# Mutations in a minibinder against a Rhodosorus marinus BAH domain-containing protein

The starting design was a helical, 88-residue minibinder modelled against a BAH domain-containing protein from Rhodosorus marinus.

Target sequence (possibly a single domain): MDTDVGDYVVCSSPEYMGTTGRIVHIERNGSDPCMKLKWYWGFYEILRNIDMTGKPPIEIGELYATTTEKKLPANVTMRKIRITSKDVFDTLPQTGKGTQLFFCRFVCSLSDKKLTEAKEEDLDFEPSPRKRKAEEVDDADDRVHPSTRSGKQ

Starting binder: DELSLKVIVLKIILKLAKKYPKPAQRILRYLLAALSKSPPDQFFNRLRNIIDTMSPPPPDSEDHELVRELVRALRKAIRDHERKKRRR

Folding the sequences together gives this model.
């Protein structure tokens, strides 16, 4: 399993299909192995539950953070996704390859059925990618560094 | 090919709108409006992302059968489109 606490995921097991969230706890041991997600809603959940009168229209690629955790069995099949702010989302390529990309603008209170504007501290958005310069390291070693090749001229 | 996928999706939406008039108008109208705003080269990717993050409808919801049928039909269209794209 390649997922861990802090990852954003979407479930693909039939009972939990489409359940989307950020992993906040994993219990792998004991009598009740489980995961807890900070739950995110898509357009369908919002349309069912929230009066959108006077609110900005739901945009394609938009997810809504909730104030609720969702408990799942630890063995639910899931895959990583990426959720960013709208500003970051608009700067990223929409290639359809690799990690699926979404954005979040609002927090949804399930108890009040109301939307409030998301703040960075509320959503724990991904940090800037500027810190990840792995390509420069790979450029310095464009030749494969196998023990077998370096010994020959 | 994106145009072909748009036509298939439109046919699915119209079929369901005739079969399930009241609940269909909200979810189907929203889906149609949302996808019409997608850049032409991103329609497939946007559709897949929407469908992949839809939870199962609650068993007692008025739109339970419509949404199950919609999601099933759209997933099939996505799979068929992906197979066709790989051949190119």
């Amino acid at each position: 399993m390649d997922t861990d606490v802090g990852d954003y995921v979407v479930c693909s097991s039939p009972e939990y299909m489409g359940t989307t969230g950020r992993i906040v706890h994993i219990e792998r041991n004991g009598s009740d192995p489980c995961m807890k997600l900070k739950w995110y809603w898509g357009f369908y959940e919002i349309l069912r539950n929230i009066d959108m009168t006077g609110k900005p229209p739901i945009e394609i690629g938009e997810l809504y953070a909730t104030t609720t955790e969702k408990k799942l069995p630890a063995n639910v099949t899931m895959r990583k996704i990426r959720i960013t702010s709208k500003d970051v989302f608009d700067t990223l390529p929409q290639t359809g390859k690799g990690t699926q990309l979404f954005f979040c603008r609002f927090v949804c209170s399930l108890s009040d059925k109301k939307l409030t504007e998301a703040k960075e501290e509320d959503l724990d958005f991904e940090p800037s990618p500027r810190k990840r310069k792995a390509e420069e390291v790979d450029d310095a070693d464009d030749r494969v560094h196998p023990s077998t090749r370096s010994g020959k001229q | 090919d994106e145009l072909s996928l748009k036509v298939i999706v439109l046919k699915i939406i119209l079929k369901l709108a005739k079969k399930y008039p009241k609940p269909a108008q909200r979810i189907l109208r929203y889906l149609l409006a949302a996808l019409s705003k997608s850049p032409p080269d991103q329609f497939f990717n946007r559709l897949r992302n929407i469908i992949d993050t839809m939870s199962p409808p609650p068993p007692d919801s008025e739109d339970h059968e419509l949404v199950r049928e919609l999601v099933r039909a759209l997933r099939k269209a996505i799979r068929d489109h992906e197979r066709k794209k790989r051949r190119r």

From binder helix 2, Ile27 and Tyr30 covered a hydrophobic patch formed by target Phe43, Tyr44, Leu47 and Ile58. Helix 3 lay against target Ile60 and Phe102 and made polar contacts with Arg79 and Gln100. The following loop ran past target Phe43, Tyr44 and Glu45, and helix 4 reached Tyr44 and Met17.

All structures and binding changes here were computed by structure prediction, not measured. Each mutant was made from the template, meaning the best design up to that point.

## Asn49→Glu/Asp52→Ile

In binder helix 3, both residues hydrogen-bonded to target Gln100. Asn49 also touched target Phe102, while Asp52 formed a salt bridge with target Arg79. Predicted affinity fell sharply. Glu49 kept both its partners, but Ile52 only rested against Phe102. Losing the polar contacts of Asp52 was a likely cause, although the mutations were not separated.

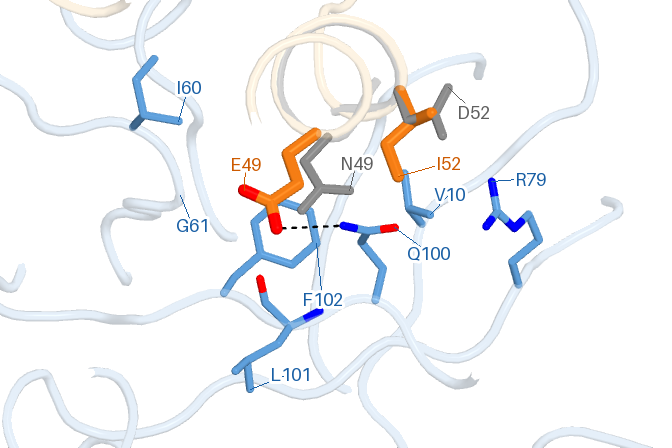
Asn49→Glu/Asp52→Ile near target Arg79, Gln100 and Phe102, with old side chains gray, new ones orange and target residues blue. Here and below, any dashes link polar atoms that lie close in one sampled model; the description keeps to bonds found in a majority of the models.

## Leu35→Ile/Thr53→Ser

Leu35 in helix 2 grazed target Ile60, and Thr53 in the loop sat against target Leu63 and Phe102. The pair was predicted to be harmful. Ile35 had no lasting contact, and Ser53 kept only Phe102. Serine lacks threonine's methyl group and may have underfilled this hydrophobic spot, though Ile35 could also have contributed.

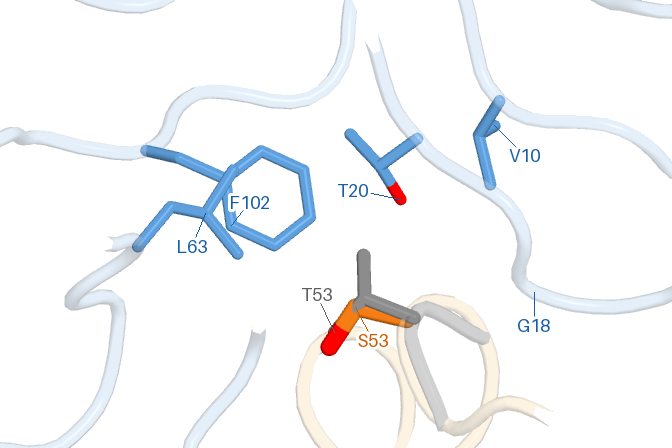
Thr53→Ser beside target Thr20, Leu63 and Phe102.

## Met54→Ile

Binder loop residue Met54 lay against target Phe43 and Tyr44. With isoleucine, predicted affinity rose, and this mutant became the template. Ile54 touched the same rings, and binder Pro56 gained contact with target Tyr16. A less flexible, β-branched side chain may have seated the loop better.

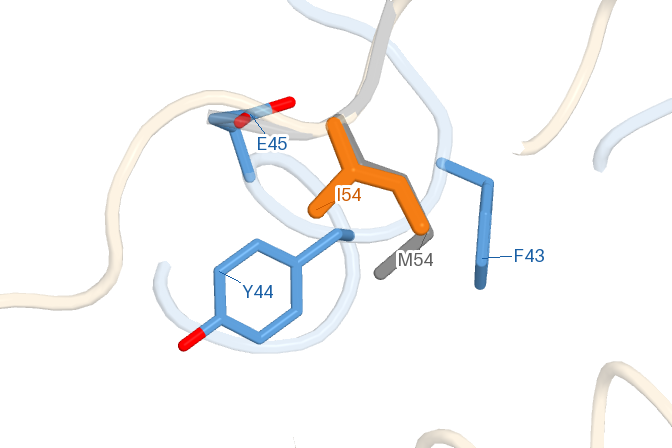
Met54→Ile beside target Phe43, Tyr44 and Glu45.

## Ser55→Tyr

Ser55, next in the loop, hydrogen-bonded to target Glu45 through both backbone and side chain. Predicted binding was greatly reduced. The mutant could not be placed reliably on the target, so its contacts were unknown. The bulky ring may have been hard to accommodate.

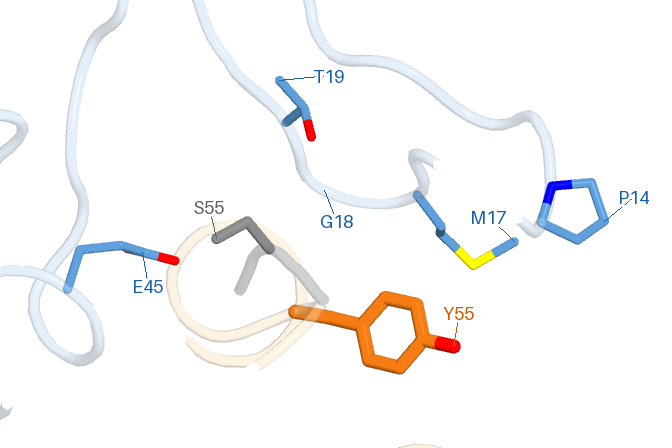
Ser55→Tyr overlaid on the template's pose, near target Met17, Thr19 and Glu45.

## Asp52→Asn

Binder Asp52 paired with target Arg79 and hydrogen-bonded to Gln100. The predicted effect of the amide was negative. Asn52 only brushed target Val10, Gly18, Arg79 and Gln100. Because asparagine is about the same size as aspartate, the missing negative charge was the probable cause.

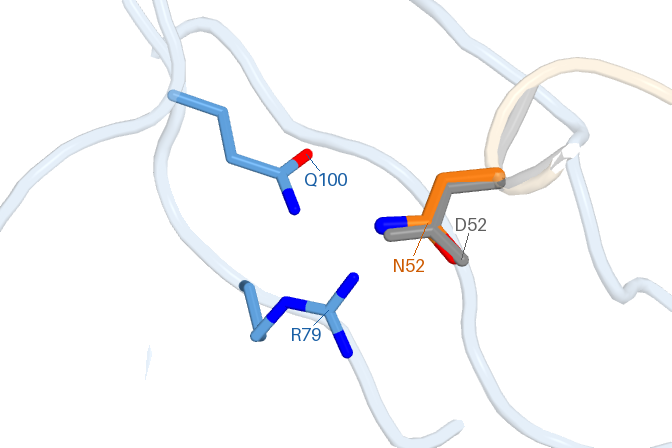
Asp52→Asn with target Arg79 and Gln100.

## Thr53→Phe

Thr53 held the start of the binder loop against target Leu63 and Phe102. Predicted affinity decreased steeply, and no dependable bound arrangement emerged. Although the site is hydrophobic, it probably lacked room for a phenyl ring.

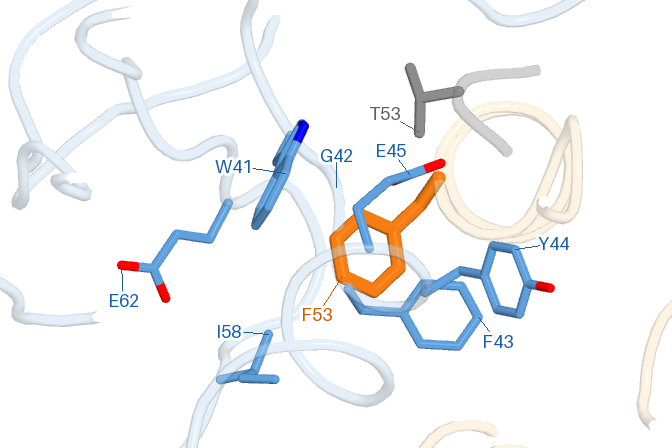
Thr53→Phe overlaid on the template's pose, with target Trp41, Phe43, Tyr44 and Glu45.

## Pro56→Val/Lys84→Arg

Pro56 in the loop touched target Tyr16, whereas Lys84 in helix 4 had no regular partner on the target. Predicted affinity fell. Val56 only skimmed target Pro14 and Met17, and Arg84 stayed unengaged. Binder Pro58 and Arg75 lost contacts as Ile27 and Asp63 gained others. Proline's rigid ring may have helped shape the loop, but its removal was not tested alone.

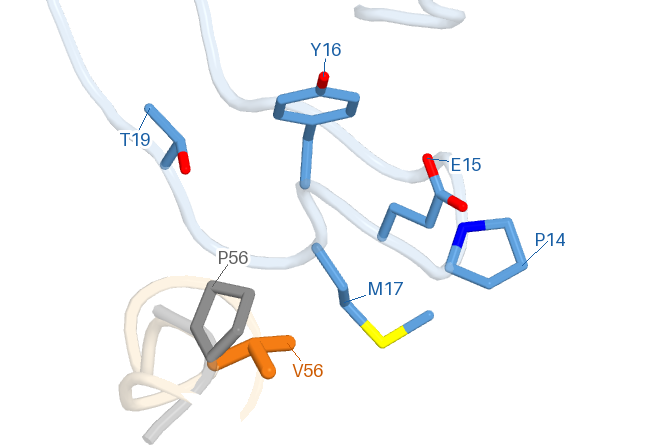
Pro56→Val near target Pro14, Tyr16 and Met17.

## Leu31→Gln

Leu31 in helix 2 leaned on target Phe43. Glutamine reduced predicted binding. It hydrogen-bonded to the backbone of target Ile58 and touched Ile60, but binder Arg26, Ile27 and Tyr30 each lost a contact with the hydrophobic patch. The new hydrogen bond apparently did not make up for the disturbed packing.

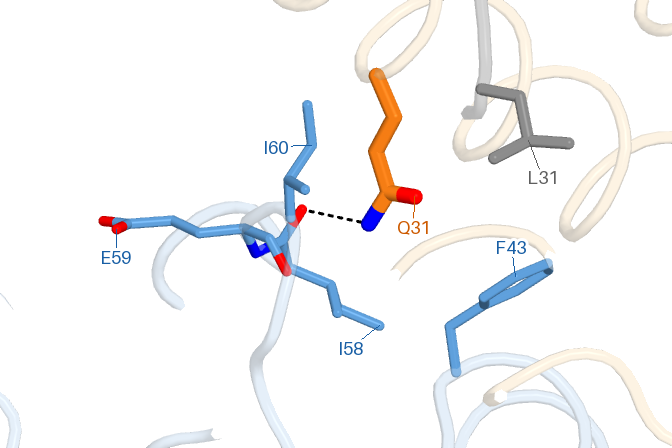
Leu31→Gln near target Phe43, Ile58 and Ile60, with the template overlaid on the mutant's pose.

## Leu31→Met/Asn45→Asp

Binder Leu31 contacted target Phe43, and Asn45 in helix 3 contacted target Gly96. Together, the mutations decreased predicted affinity. Met31 still reached Phe43, Asp45 made only glancing contact with target Thr95 and Gly96, and binder Asn49 gained a hydrogen bond to the backbone of target Leu101. Either methionine's flexibility or the looser contact at position 45 could have been responsible.

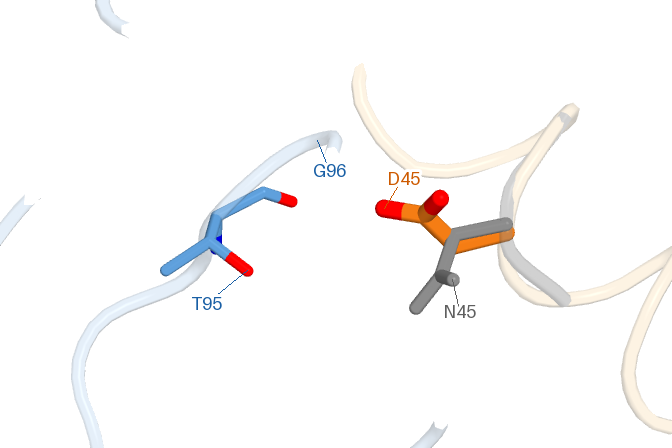
Asn45→Asp near target Thr95 and Gly96, with the template overlaid on the mutant's pose.

## Ile54→Val/Val67→Met

Binder Ile54 sat against target Phe43 and Tyr44, and Val67 met the same tyrosine from helix 4. Predicted binding was improved, and both mutations were carried into the template. Val54 and Met67 kept those partners. Binder Tyr30 gained a hydrogen bond to the backbone of target Ile58, while Asn45 left target Gly96. The shorter and longer side chains may have fitted around Tyr44 better together, but neither could be credited alone.

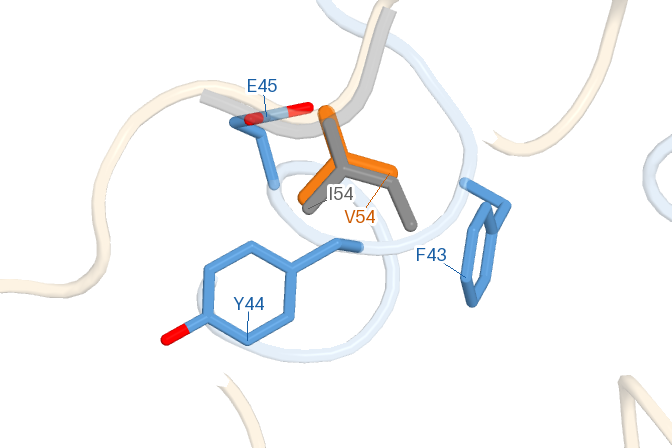
Ile54→Val beside target Phe43, Tyr44 and Glu45.

## Ser55→Tyr on the Val54/Met67 template

In this template, Ser55 still bonded to target Glu45 through backbone and hydroxyl. Tyrosine was predicted to be harmful. It kept the backbone bond and lay against target Thr19, Trp39 and Glu45, but the side-chain bond disappeared and binder Pro56 lost target Tyr16. The ring's bulk may have displaced the neighbouring loop.

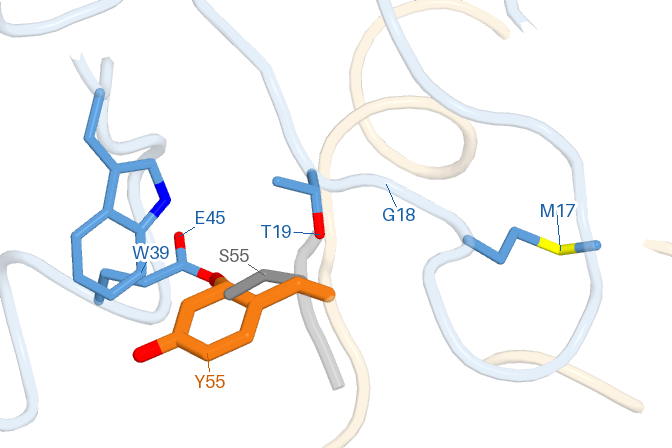
Ser55→Tyr with target Thr19, Trp39 and Glu45.

## Thr53→Val

Binder Thr53 nestled among target Thr20, Leu63 and Phe102. Predicted binding was essentially unchanged, and the template kept threonine. Val53 retained Leu63 and Phe102. Valine has threonine's shape without its hydroxyl, suggesting that a small branched side chain was what mattered.

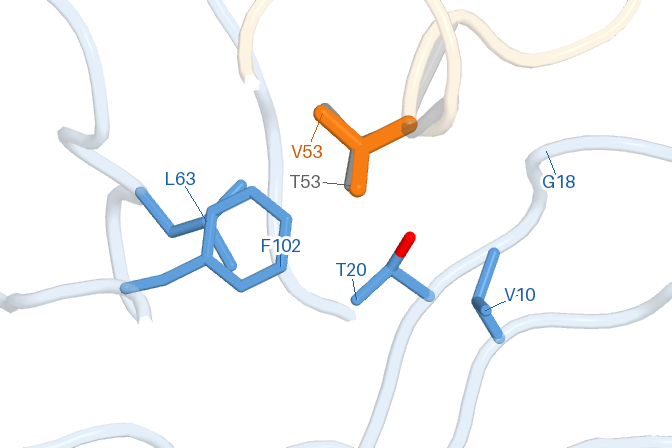
Thr53→Val with target Thr20, Leu63 and Phe102.

## Ser4→Asp

Ser4 in binder helix 1 had no persistent contact with the target. The mutation was predicted to be harmless but was not adopted. Asp4 also lay outside the interface, which probably explained the result.

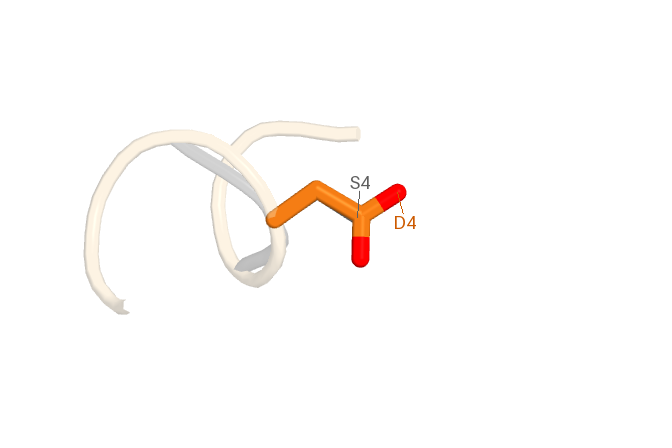
Ser4→Asp, with no target residue near enough to show.

## Lys37→Arg

Lys37 in binder helix 2 did not consistently touch the target. Predicted affinity held level, and the template stayed as it was. Arg37 kept the positive charge and found no partner either, so the interface presumably changed little.

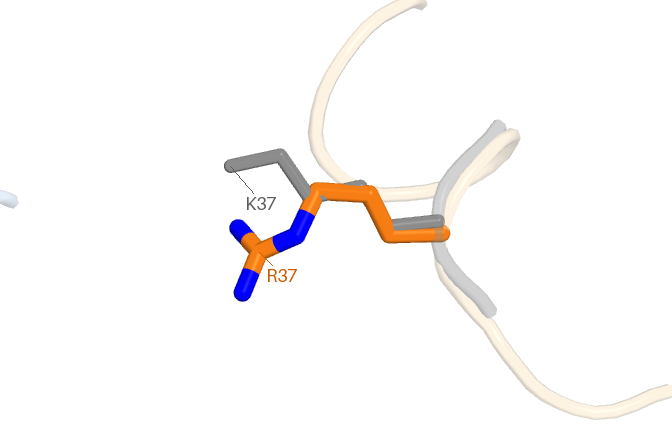
Lys37→Arg, with no target residue close enough to draw.

## Leu47→Phe/Ile50→Ala

In binder helix 3, Leu47 had no stable target contact, while Ile50 bridged target Phe43 and Ile60. The predicted effect was negative. Phe47 reached Ile60, but Ala50 kept only Phe43. Binder Arg46 and Asn49 gained contacts, and Tyr30 lost its hydrogen bond to target Ile58. The added ring may have failed to replace isoleucine's packing, or may itself have been disruptive.

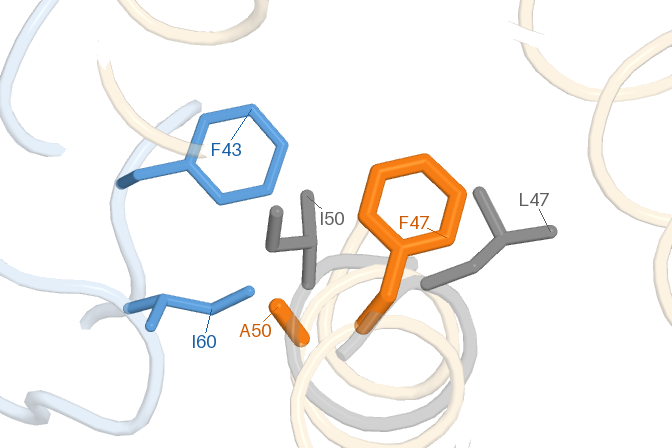
Leu47→Phe/Ile50→Ala beside target Phe43 and Ile60.

## Tyr30→Ala/Pro56→Val

Binder Tyr30 covered target Phe43, Leu47 and Ile58 and bonded to the Ile58 backbone, while Pro56 touched target Tyr16. Predicted affinity decreased. Ala30 reached only target Leu47, and Val56 had no regular partner. Despite some new contacts elsewhere, binder Val54, Ser55 and Pro58 each lost an interaction. Removing the aromatic ring and loosening the loop were both plausible causes.

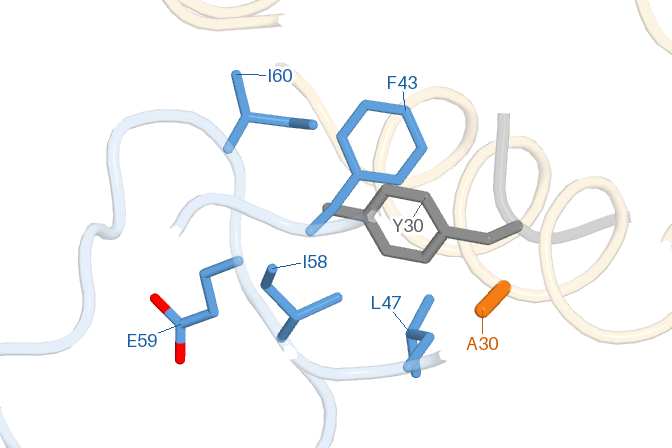
Tyr30→Ala with target Phe43, Leu47 and Ile58.

## Ser55→Asp

The hydroxyl and backbone of binder Ser55 both engaged target Glu45. Aspartate left predicted binding about the same and was not carried forward. It kept the backbone bond, hydrogen-bonded to target Thr19 and lay against Thr19, Trp39 and Glu45. These contacts may have offset the repulsion between its carboxylate and that of Glu45.

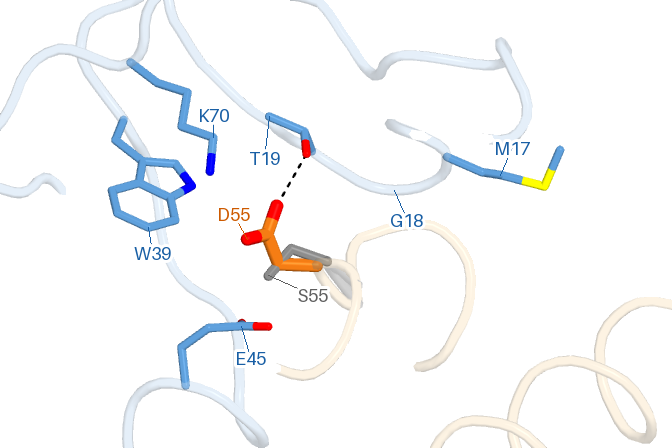
Ser55→Asp with target Thr19, Trp39 and Glu45.

## Lys37→Arg/Val71→Lys

Neither Lys37 in helix 2 nor Val71 in helix 4 made a sustained target contact. The predicted effect was neutral, so the template was retained. Arg37 remained free, and Lys71 hydrogen-bonded to the backbone of target Met17. Such a bond at the interface edge may add little because water competes for it.

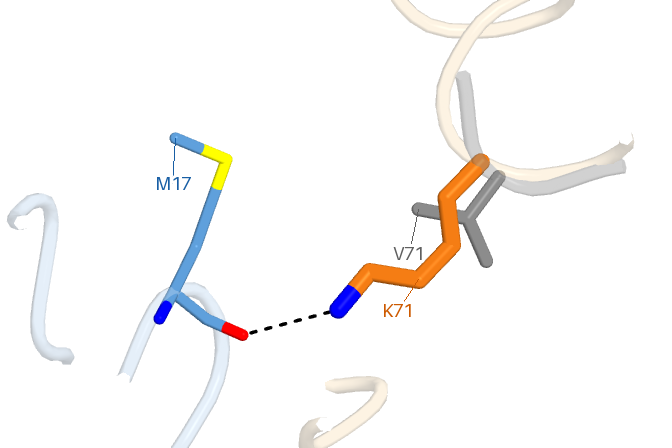
Val71→Lys beside target Met17.

## The final design and what the predictions favored

The best design overall was Met54→Val/Val67→Met, reached by way of Ile54, and its predicted affinity was higher than that of the start.

Final binder: DELSLKVIVLKIILKLAKKYPKPAQRILRYLLAALSKSPPDQFFNRLRNIIDTVSPPPPDSEDHELMRELVRALRKAIRDHERKKRRR

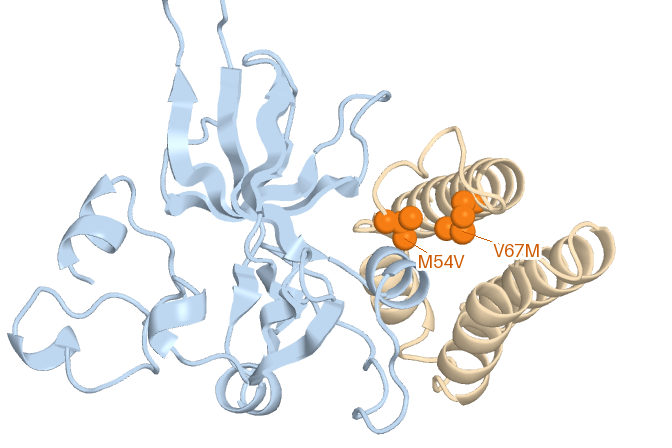
The final complex, with the target pale blue, the binder pale orange and the side chains that differ from the start as orange spheres.

The predictions favored close hydrophobic packing around target Phe43, Tyr44 and Ile60, supplied by binder Ile27, Tyr30, Leu31, Ile50 and positions 54 and 67. Both gains came here, first from a β-branched residue at 54, then from valine there combined with methionine at 67.

Elsewhere on the binder, they favored a negative charge at 52 facing target Arg79, and threonine or valine at 53 against target Leu63 and Phe102. Position 55 suited a small polar residue, serine or aspartate, with its backbone bonded to target Glu45. Pro56, Tyr30 and Ile50 appeared worth keeping, although they were replaced only in double mutants.

On this modelled evidence, the changes to avoid were aromatic rings at binder positions 53 and 55, an uncharged residue at 52 and glutamine at 31. The mutations at 4, 37 and 71, outside or at the edge of the interface, were predicted to be harmless but brought no gain.